Side-chain swaps in a nanobody directed at a Vibrio SinR family protein

A helical methionine, flanked by tyrosines and polar side chains, lay in the middle of the site addressed on this SinR family protein from Vibrio. The binder was a nanobody (VHH). All structures and binding outcomes described here were computed, and none was measured.

Target sequence: MAVYCVSYDLNSPGQKYEKVHEVLKNFSKWYHIMDSTWLISTHYNAIQIRDMISPYLDESDKMFVSRVNEYSGWLTADEWAWLSENV

Starting nanobody: EVQLLESGGGEVQPGGSLRLSCAASGFTFSFYVMSWYRQAPGKQREWVSTIAPDGMTIYAESVKGRFTISRDNAKNTLYLQMSSLRAEDTAVYYCAKPGSSPFAPVSLSRGYWGQGTLVTVKP

Modelled complex:
Amino acid sequence: MAVYCVSYDLNSPGQKYEKVHEVLKNFSKWYHIMDSTWLISTHYNAIQIRDMISPYLDESDKMFVSRVNEYSGWLTADEWAWLSENV
Amino acid sequence: EVQLLESGGGEVQPGGSLRLSCAASGFTFSFYVMSWYRQAPGKQREWVSTIAPDGMTIYAESVKGRFTISRDNAKNTLYLQMSSLRAEDTAVYYCAKPGSSPFAPVSLSRGYWGQGTLVTVKP
Repeated sequence: MAVYCVSYDLNSPGQKYEKVHEVLKNFSKWYHIMDSTWLISTHYNAIQIRDMISPYLDESDKMFVSRVNEYSGWLTADEWAWLSENV
Repeated sequence: EVQLLESGGGEVQPGGSLRLSCAASGFTFSFYVMSWYRQAPGKQREWVSTIAPDGMTIYAESVKGRFTISRDNAKNTLYLQMSSLRAEDTAVYYCAKPGSSPFAPVSLSRGYWGQGTLVTVKP
């Protein structure tokens, strides 16, 4: 299990946001930390995560997946608790 | 060399069922997210369904509830069980493996495709 930060910038989003959200919620543990940023805990690697989401994206969109090893921020107590439990 | 061989297509009446198979070789099948795509005559290839190595699945809205993607990692085989088939499901169906490069542009990272298997739903 590892924690990944998934961030995206969707052009002409329409229903794309709902579809991307549905995929992200299928991971066993997730936290929607910012509007276009999610934390997920999973056995998949970054490439596998990309490939589960990319069917809903087109060439104008951006998505970035990174593994969380060292982290800091300006966050709420609930967000820190999730990170402490999963990273 | 990556090889993907689709089979199981054919003609079927509306409301009927078919099971497609894709035999994979030349790579470690169990490491990859695998997909089905389809291309109807005169249309662009469209995504159908995707399955992760441990079985997490996603579906295009047009097939959700009618199609089931599955895999057998021991047999290096990808499946698509199609039911409640409609005329608009008529297409060549392709098994797809993503490209291995984490750095390629999206268009180049779509990876490898089989030759396809034709599904025809009679009017």

Numbering runs sequentially along each chain and follows no antibody scheme. At the outset the methionine, target M52, was surrounded by binder V33 from the CDR1 loop and T50, A52, M56 and I58 from CDR2. The binder's CDR3 ran past target I47, R50 and D51, while its framework W47 rested on target P55 and Y56. Each round made one or more swaps in the working design, the best variant up to that point, and was judged against it.

1. For the A52L variant, predicted binding to the target deteriorated. The CDR2 alanine had nestled against target Y44 and M52, and with leucine the binder could not be placed reliably. A space suited to a methyl group probably could not hold the larger side chain. Alanine stayed.

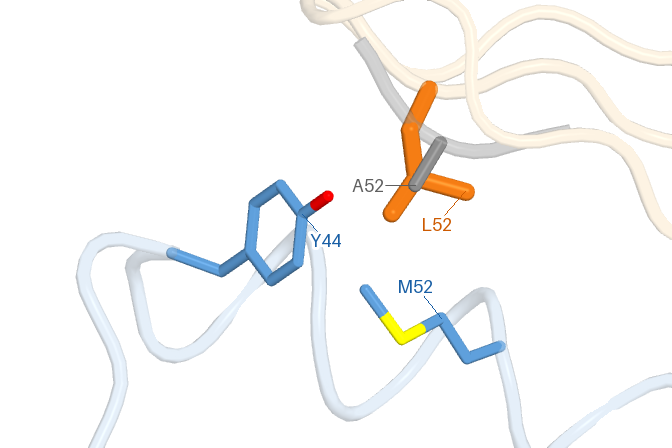
The A52L swap beside target Y44 and M52, with the old side chain in gray, the new one in orange and target residues in blue. These views use one predicted model apiece and draw its polar contacts as dashes; the text counts only contacts that most of the models share.

2. As far as modelled binding went, T50Y was detrimental. The CDR2 threonine had leaned on target M52, whereas the tyrosine variant had no dependable bound arrangement. An aromatic ring may have overcrowded the methionine's surroundings, and the swap was dropped.

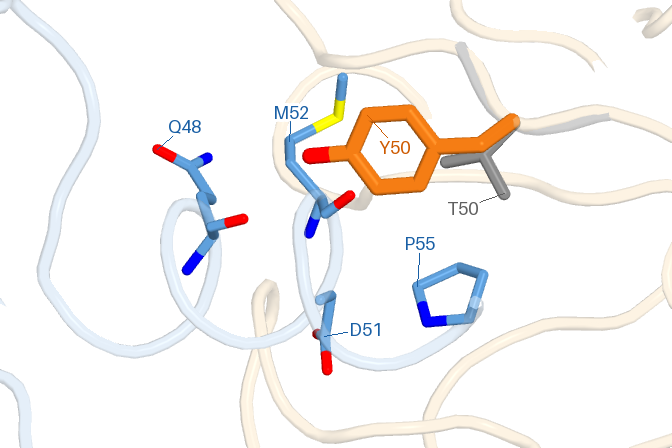
T50Y, laid onto the earlier design's pose, with target Q48, D51, M52 and P55.

3. When the binder took on V33T and Y59V, the computed result was a loss of binding. Its V33 had lain against target Q48, D51 and M52, while Y59 in CDR2 only grazed target Y56. The variant's placement was uncertain. A hydroxyl may have suited the methionine less than a methyl did, but either swap could have been responsible. Neither was kept.

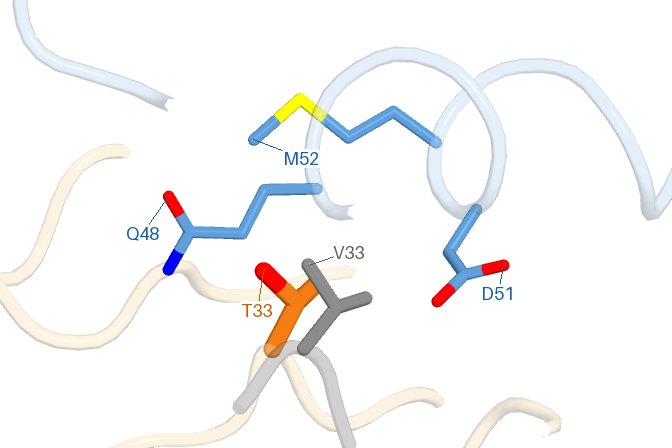
V33T with target Q48, D51 and M52.

4. G111W in the binder was expected to raise affinity for the target. The CDR3 glycine had made no lasting contact, and the tryptophan just brushed target S54. Elsewhere, binder M56 gained contact with target Y44. So light a touch hardly explained the result, and the ring may have acted indirectly by bracing the loop. G111W entered the working design.

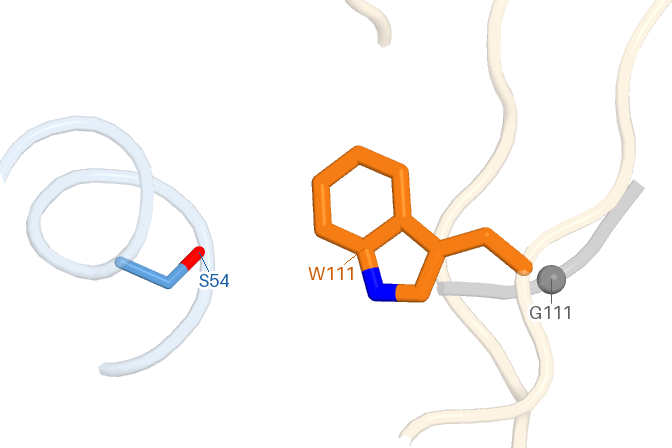
G111W with target S54.

5. Under F31I and A52V, predicted affinity went down sharply. Binder F31 in CDR1 had hydrogen-bonded to target Q48 through the backbone, and binder A52 had touched target Y44 and M52. No trustworthy complex emerged afterwards. Crowding at binder position 52 would agree with round 1, although the swaps were not separated. Both were discarded.

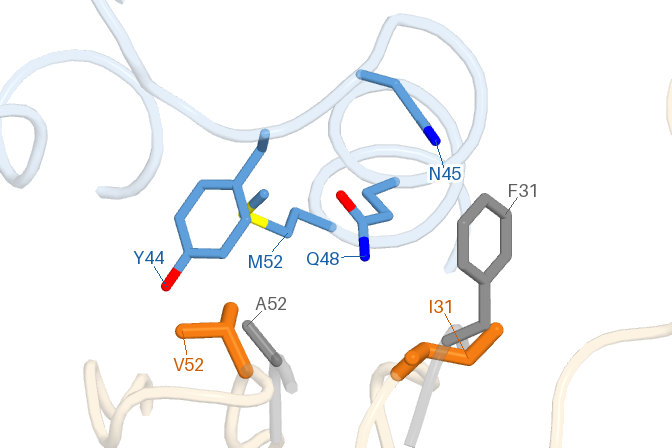
A52V and F31I with target Y44, N45, Q48 and M52.

6. For the M56N variant, binding was predicted to worsen. This CDR2 methionine had stretched across target N26, F27, Y44 and M52, and asparagine left the binding mode unresolved. A short polar amide was presumably a poor cover for that largely nonpolar patch, so methionine remained.

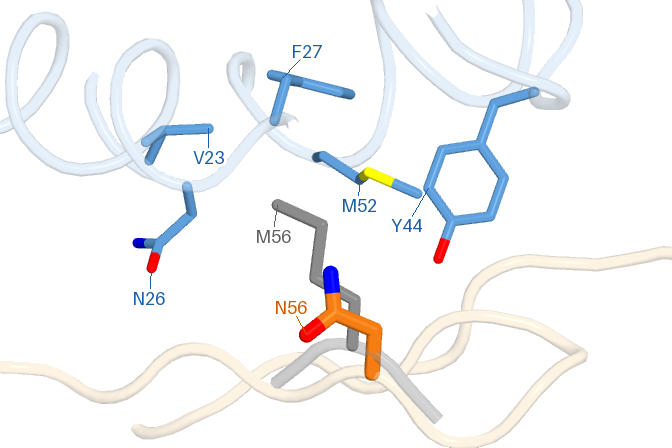
M56N with target V23, N26, F27, Y44 and M52.

7. In terms of computed binding, F31L with V33L was severely detrimental. These CDR1 positions had supplied the backbone bond to target Q48 and the packing against target Q48, D51 and M52. The variant could not be positioned with confidence. Leucine may have reached too far at position 33, though the blame could not be divided. The pair was set aside.

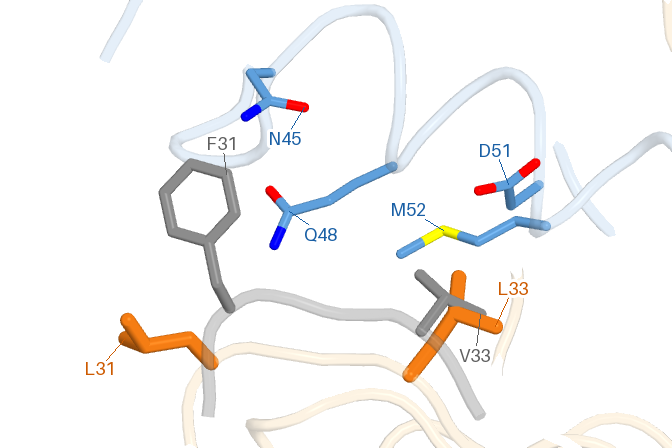
V33L and F31L with target N45, Q48, D51 and M52.

8. Once the binder took on V106P, the result was an improvement in predicted binding. The CDR3 valine had found no consistent partner, but proline settled against E59 in a target loop. Its ring restricts the backbone and may have held CDR3 in a suitable shape. Binder K64 also came near the like charge of target K19, apparently a tolerable cost. V106P was carried forward.

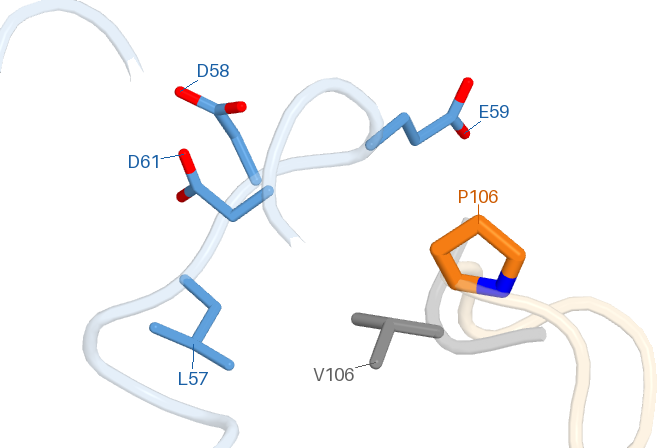
V106P with target L57, D58, E59 and D61.

9. P102G in the binder was expected to lower affinity. The CDR3 proline had rested on target I47, while glycine merely skimmed I47 and R50. Binder S107 gained a hydrogen bond to target E59, and binder K64 no longer lay near target K19. However, binder G99 lost a backbone bond to target R50, and binder P106 left E59. The loop had plausibly become too flexible, and proline was retained.

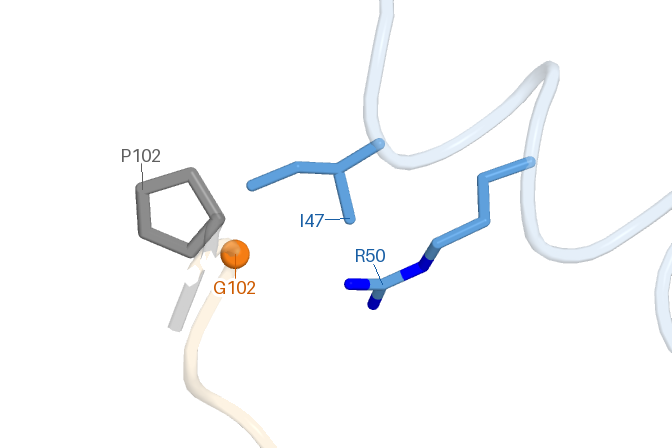
P102G with target I47 and R50.

10. Under I58M, modelled affinity fell steeply. In the working design this CDR2 isoleucine touched target V23, M52 and Y56. Methionine kept V23 and M52 but missed Y56, and binder T50 parted from target M52. Both side chains are hydrophobic, so the branched shape seemed to be what mattered. Isoleucine stayed.

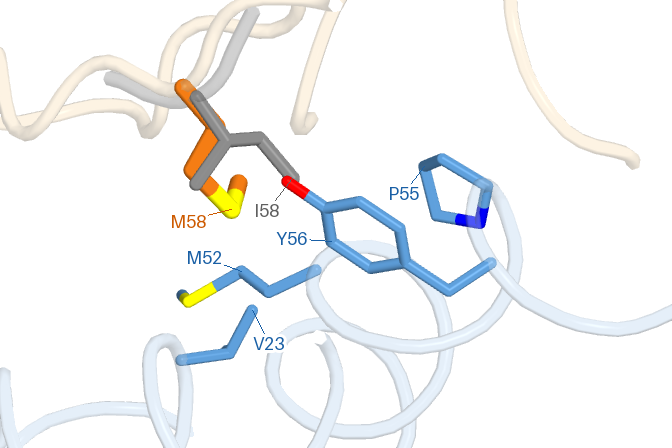
I58M with target V23, M52, P55 and Y56.

11. For the S100T variant, computed binding deteriorated. The CDR3 serine had only glanced off target I47, and threonine made no persistent contact. The backbone bond from binder G99 to target R50 disappeared, as did packing between binder S107 and target E59. Branching close to the backbone may have distorted the loop. The swap was not adopted.

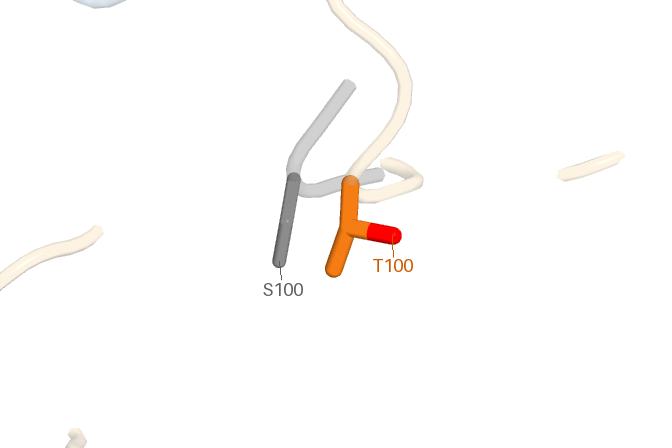
S100T, with no target residue near enough to be drawn.

12. As far as predicted binding went, V33I was strongly detrimental. Valine had fitted against target Q48, D51 and M52, yet with one more carbon the binder found no convincing placement. This lone swap suggested a tight size limit, consistent with round 7. Valine was kept.

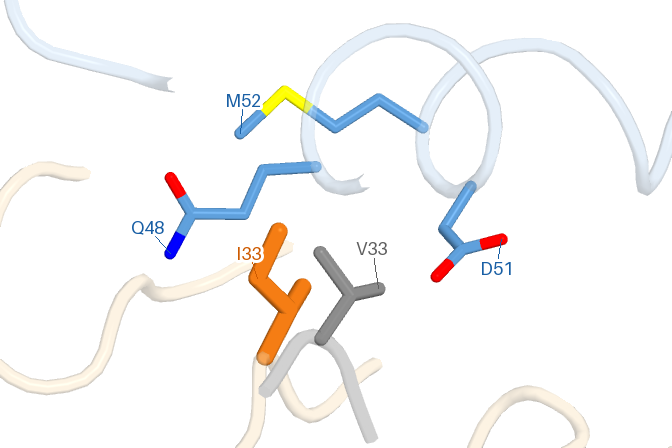
V33I with target Q48, D51 and M52.

13. When the binder took on F31D and G99P, the modelled result was better binding. D31 in CDR1 preserved the backbone hydrogen bond to target Q48, and P99 in CDR3 preserved the one to target R50. Binder I58 now reached target P55, and binder A104 met R50. Proline may have fixed a useful loop conformation, but neither swap could be credited alone. Both joined the working design.

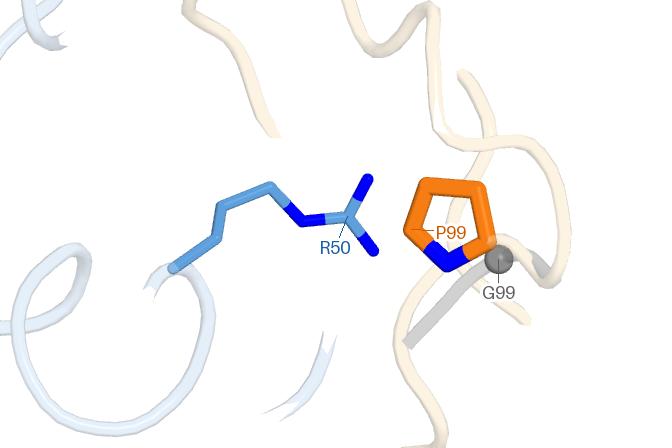
G99P with target R50.

14. S101W in the binder was expected to reduce affinity. The backbone bond from this CDR3 position to target R50 survived, but the indole found no partner, and binder A104 lost touch with R50. The added bulk perhaps displaced part of the loop. Serine remained.

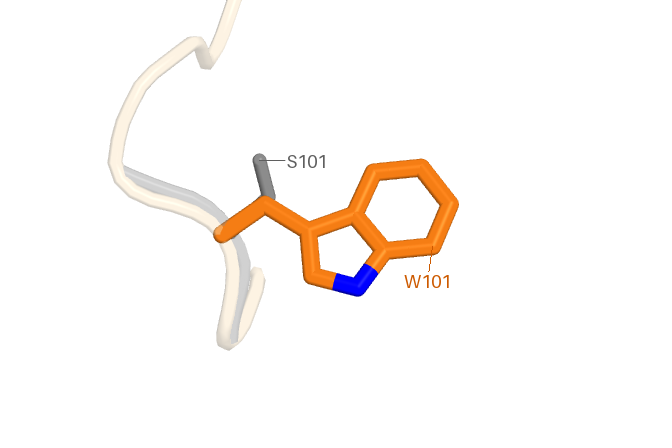
S101W, with no target residue within drawing range.

15. Under A104V, predicted affinity held steady. Alanine and valine at this CDR3 position both lay against target R50, so a methyl group apparently provided all the useful contact. The working design kept alanine.

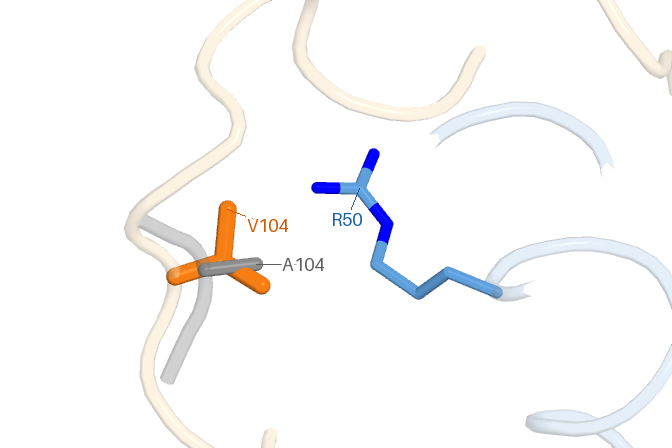
A104V with target R50.

16. For the P98K variant, modelled binding deteriorated greatly. Lysine maintained the CDR3 proline's packing against target D51 and added a hydrogen bond to target S54. However, binder I58, A104 and P106 came away from target P55, R50 and E59, respectively. The new bond seemingly could not repay the loss of a ring that organized the loop, and the swap was rejected.

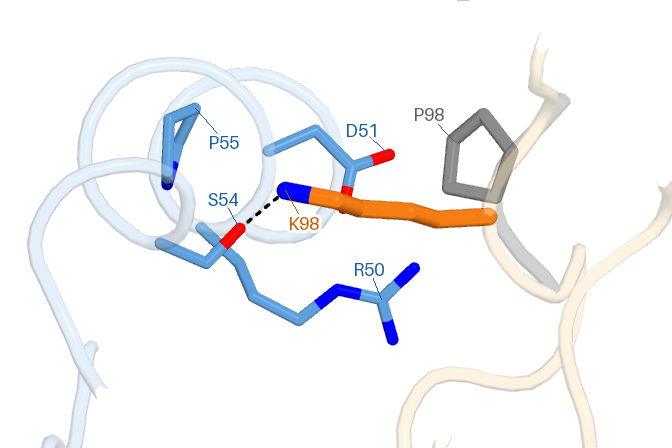
P98K with target R50, D51, S54 and P55.

17. As far as computed binding went, P102L was neutral. Leucine sat on target I47 as proline had. Set beside round 9, this suggested that the position needed a side chain there, though not necessarily a ring. The working design was unchanged.

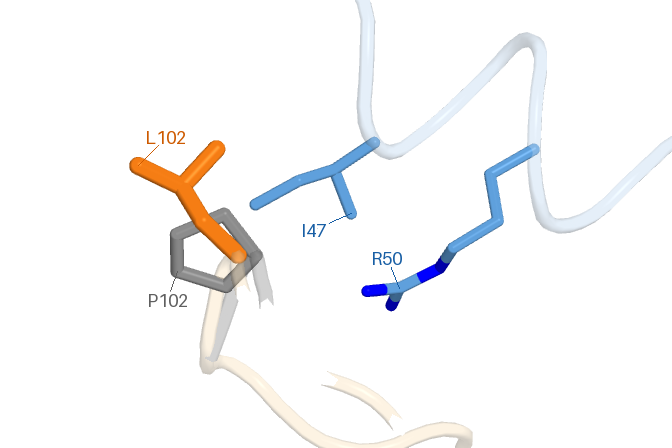
P102L with target I47 and R50.

18. When the binder took on P98L, the predicted result was a large loss of binding. Leucine still met target D51, but binder I58 and A104 again separated from target P55 and R50. A charged and a nonpolar replacement had now fared alike, pointing to proline's backbone constraint as the likely requirement. P98 stayed.

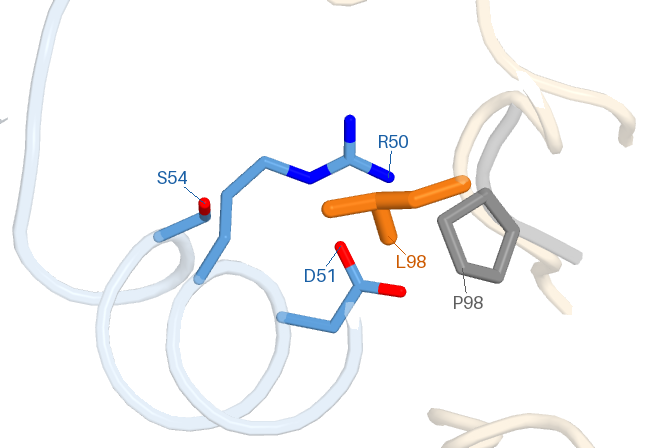
P98L with target R50, D51 and S54.

19. P102A in the binder was expected to leave affinity intact. Alanine retained the contact with target I47, implying that even a methyl group supplied what glycine had lacked. With nothing gained, proline was left in place.

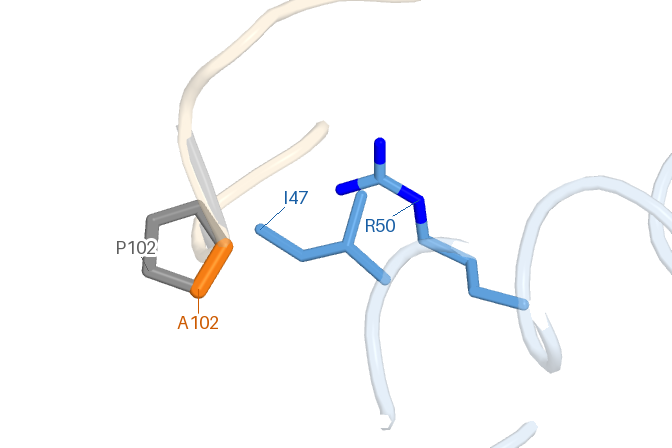
P102A with target I47 and R50.

The best design overall was the one formed in round 13, carrying F31D, G99P, V106P and G111W. Its predicted binding was far better than that of the start, and its interface was modelled with confidence.

Final nanobody: EVQLLESGGGEVQPGGSLRLSCAASGFTFSDYVMSWYRQAPGKQREWVSTIAPDGMTIYAESVKGRFTISRDNAKNTLYLQMSSLRAEDTAVYYCAKPPSSPFAPPSLSRWYWGQGTLVTVKP

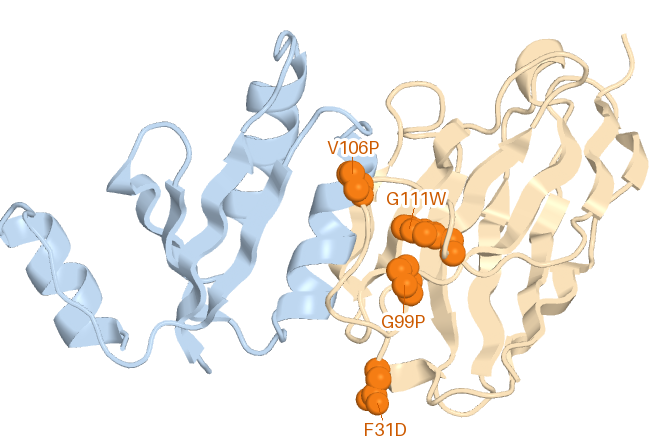
The whole final complex, with the target in pale blue, the binder in pale orange and the side chains that differ from the start as orange spheres.

The predictions favored a close, largely nonpolar fit around target M52: valine at binder position 33, compact residues at 50 and 52, methionine at 56 and branched isoleucine at 58. Around this core, binder W47 covered target P55 and Y56, binder D54 hydrogen-bonded to target H43 and Y44, and binder E61 formed a salt bridge with target K19, although none of these was varied. Binder position 31 made its backbone bond to target Q48 with either phenylalanine or aspartate.

Along target I47, R50, D51 and E59, the predictions favored a proline-rich, presumably stiff CDR3, with P98, P106 and P99 (the last tested only alongside D31), serines at 100 and 101, and tryptophan at 111. Binder position 102 accepted proline, alanine or leucine, and 104 accepted alanine or valine. The changes to avoid were extra bulk, added polarity or altered branching around the target's methionine, larger residues at binder positions 100 and 101, glycine at 102, and the loss of proline at 98, even in exchange for a new hydrogen bond.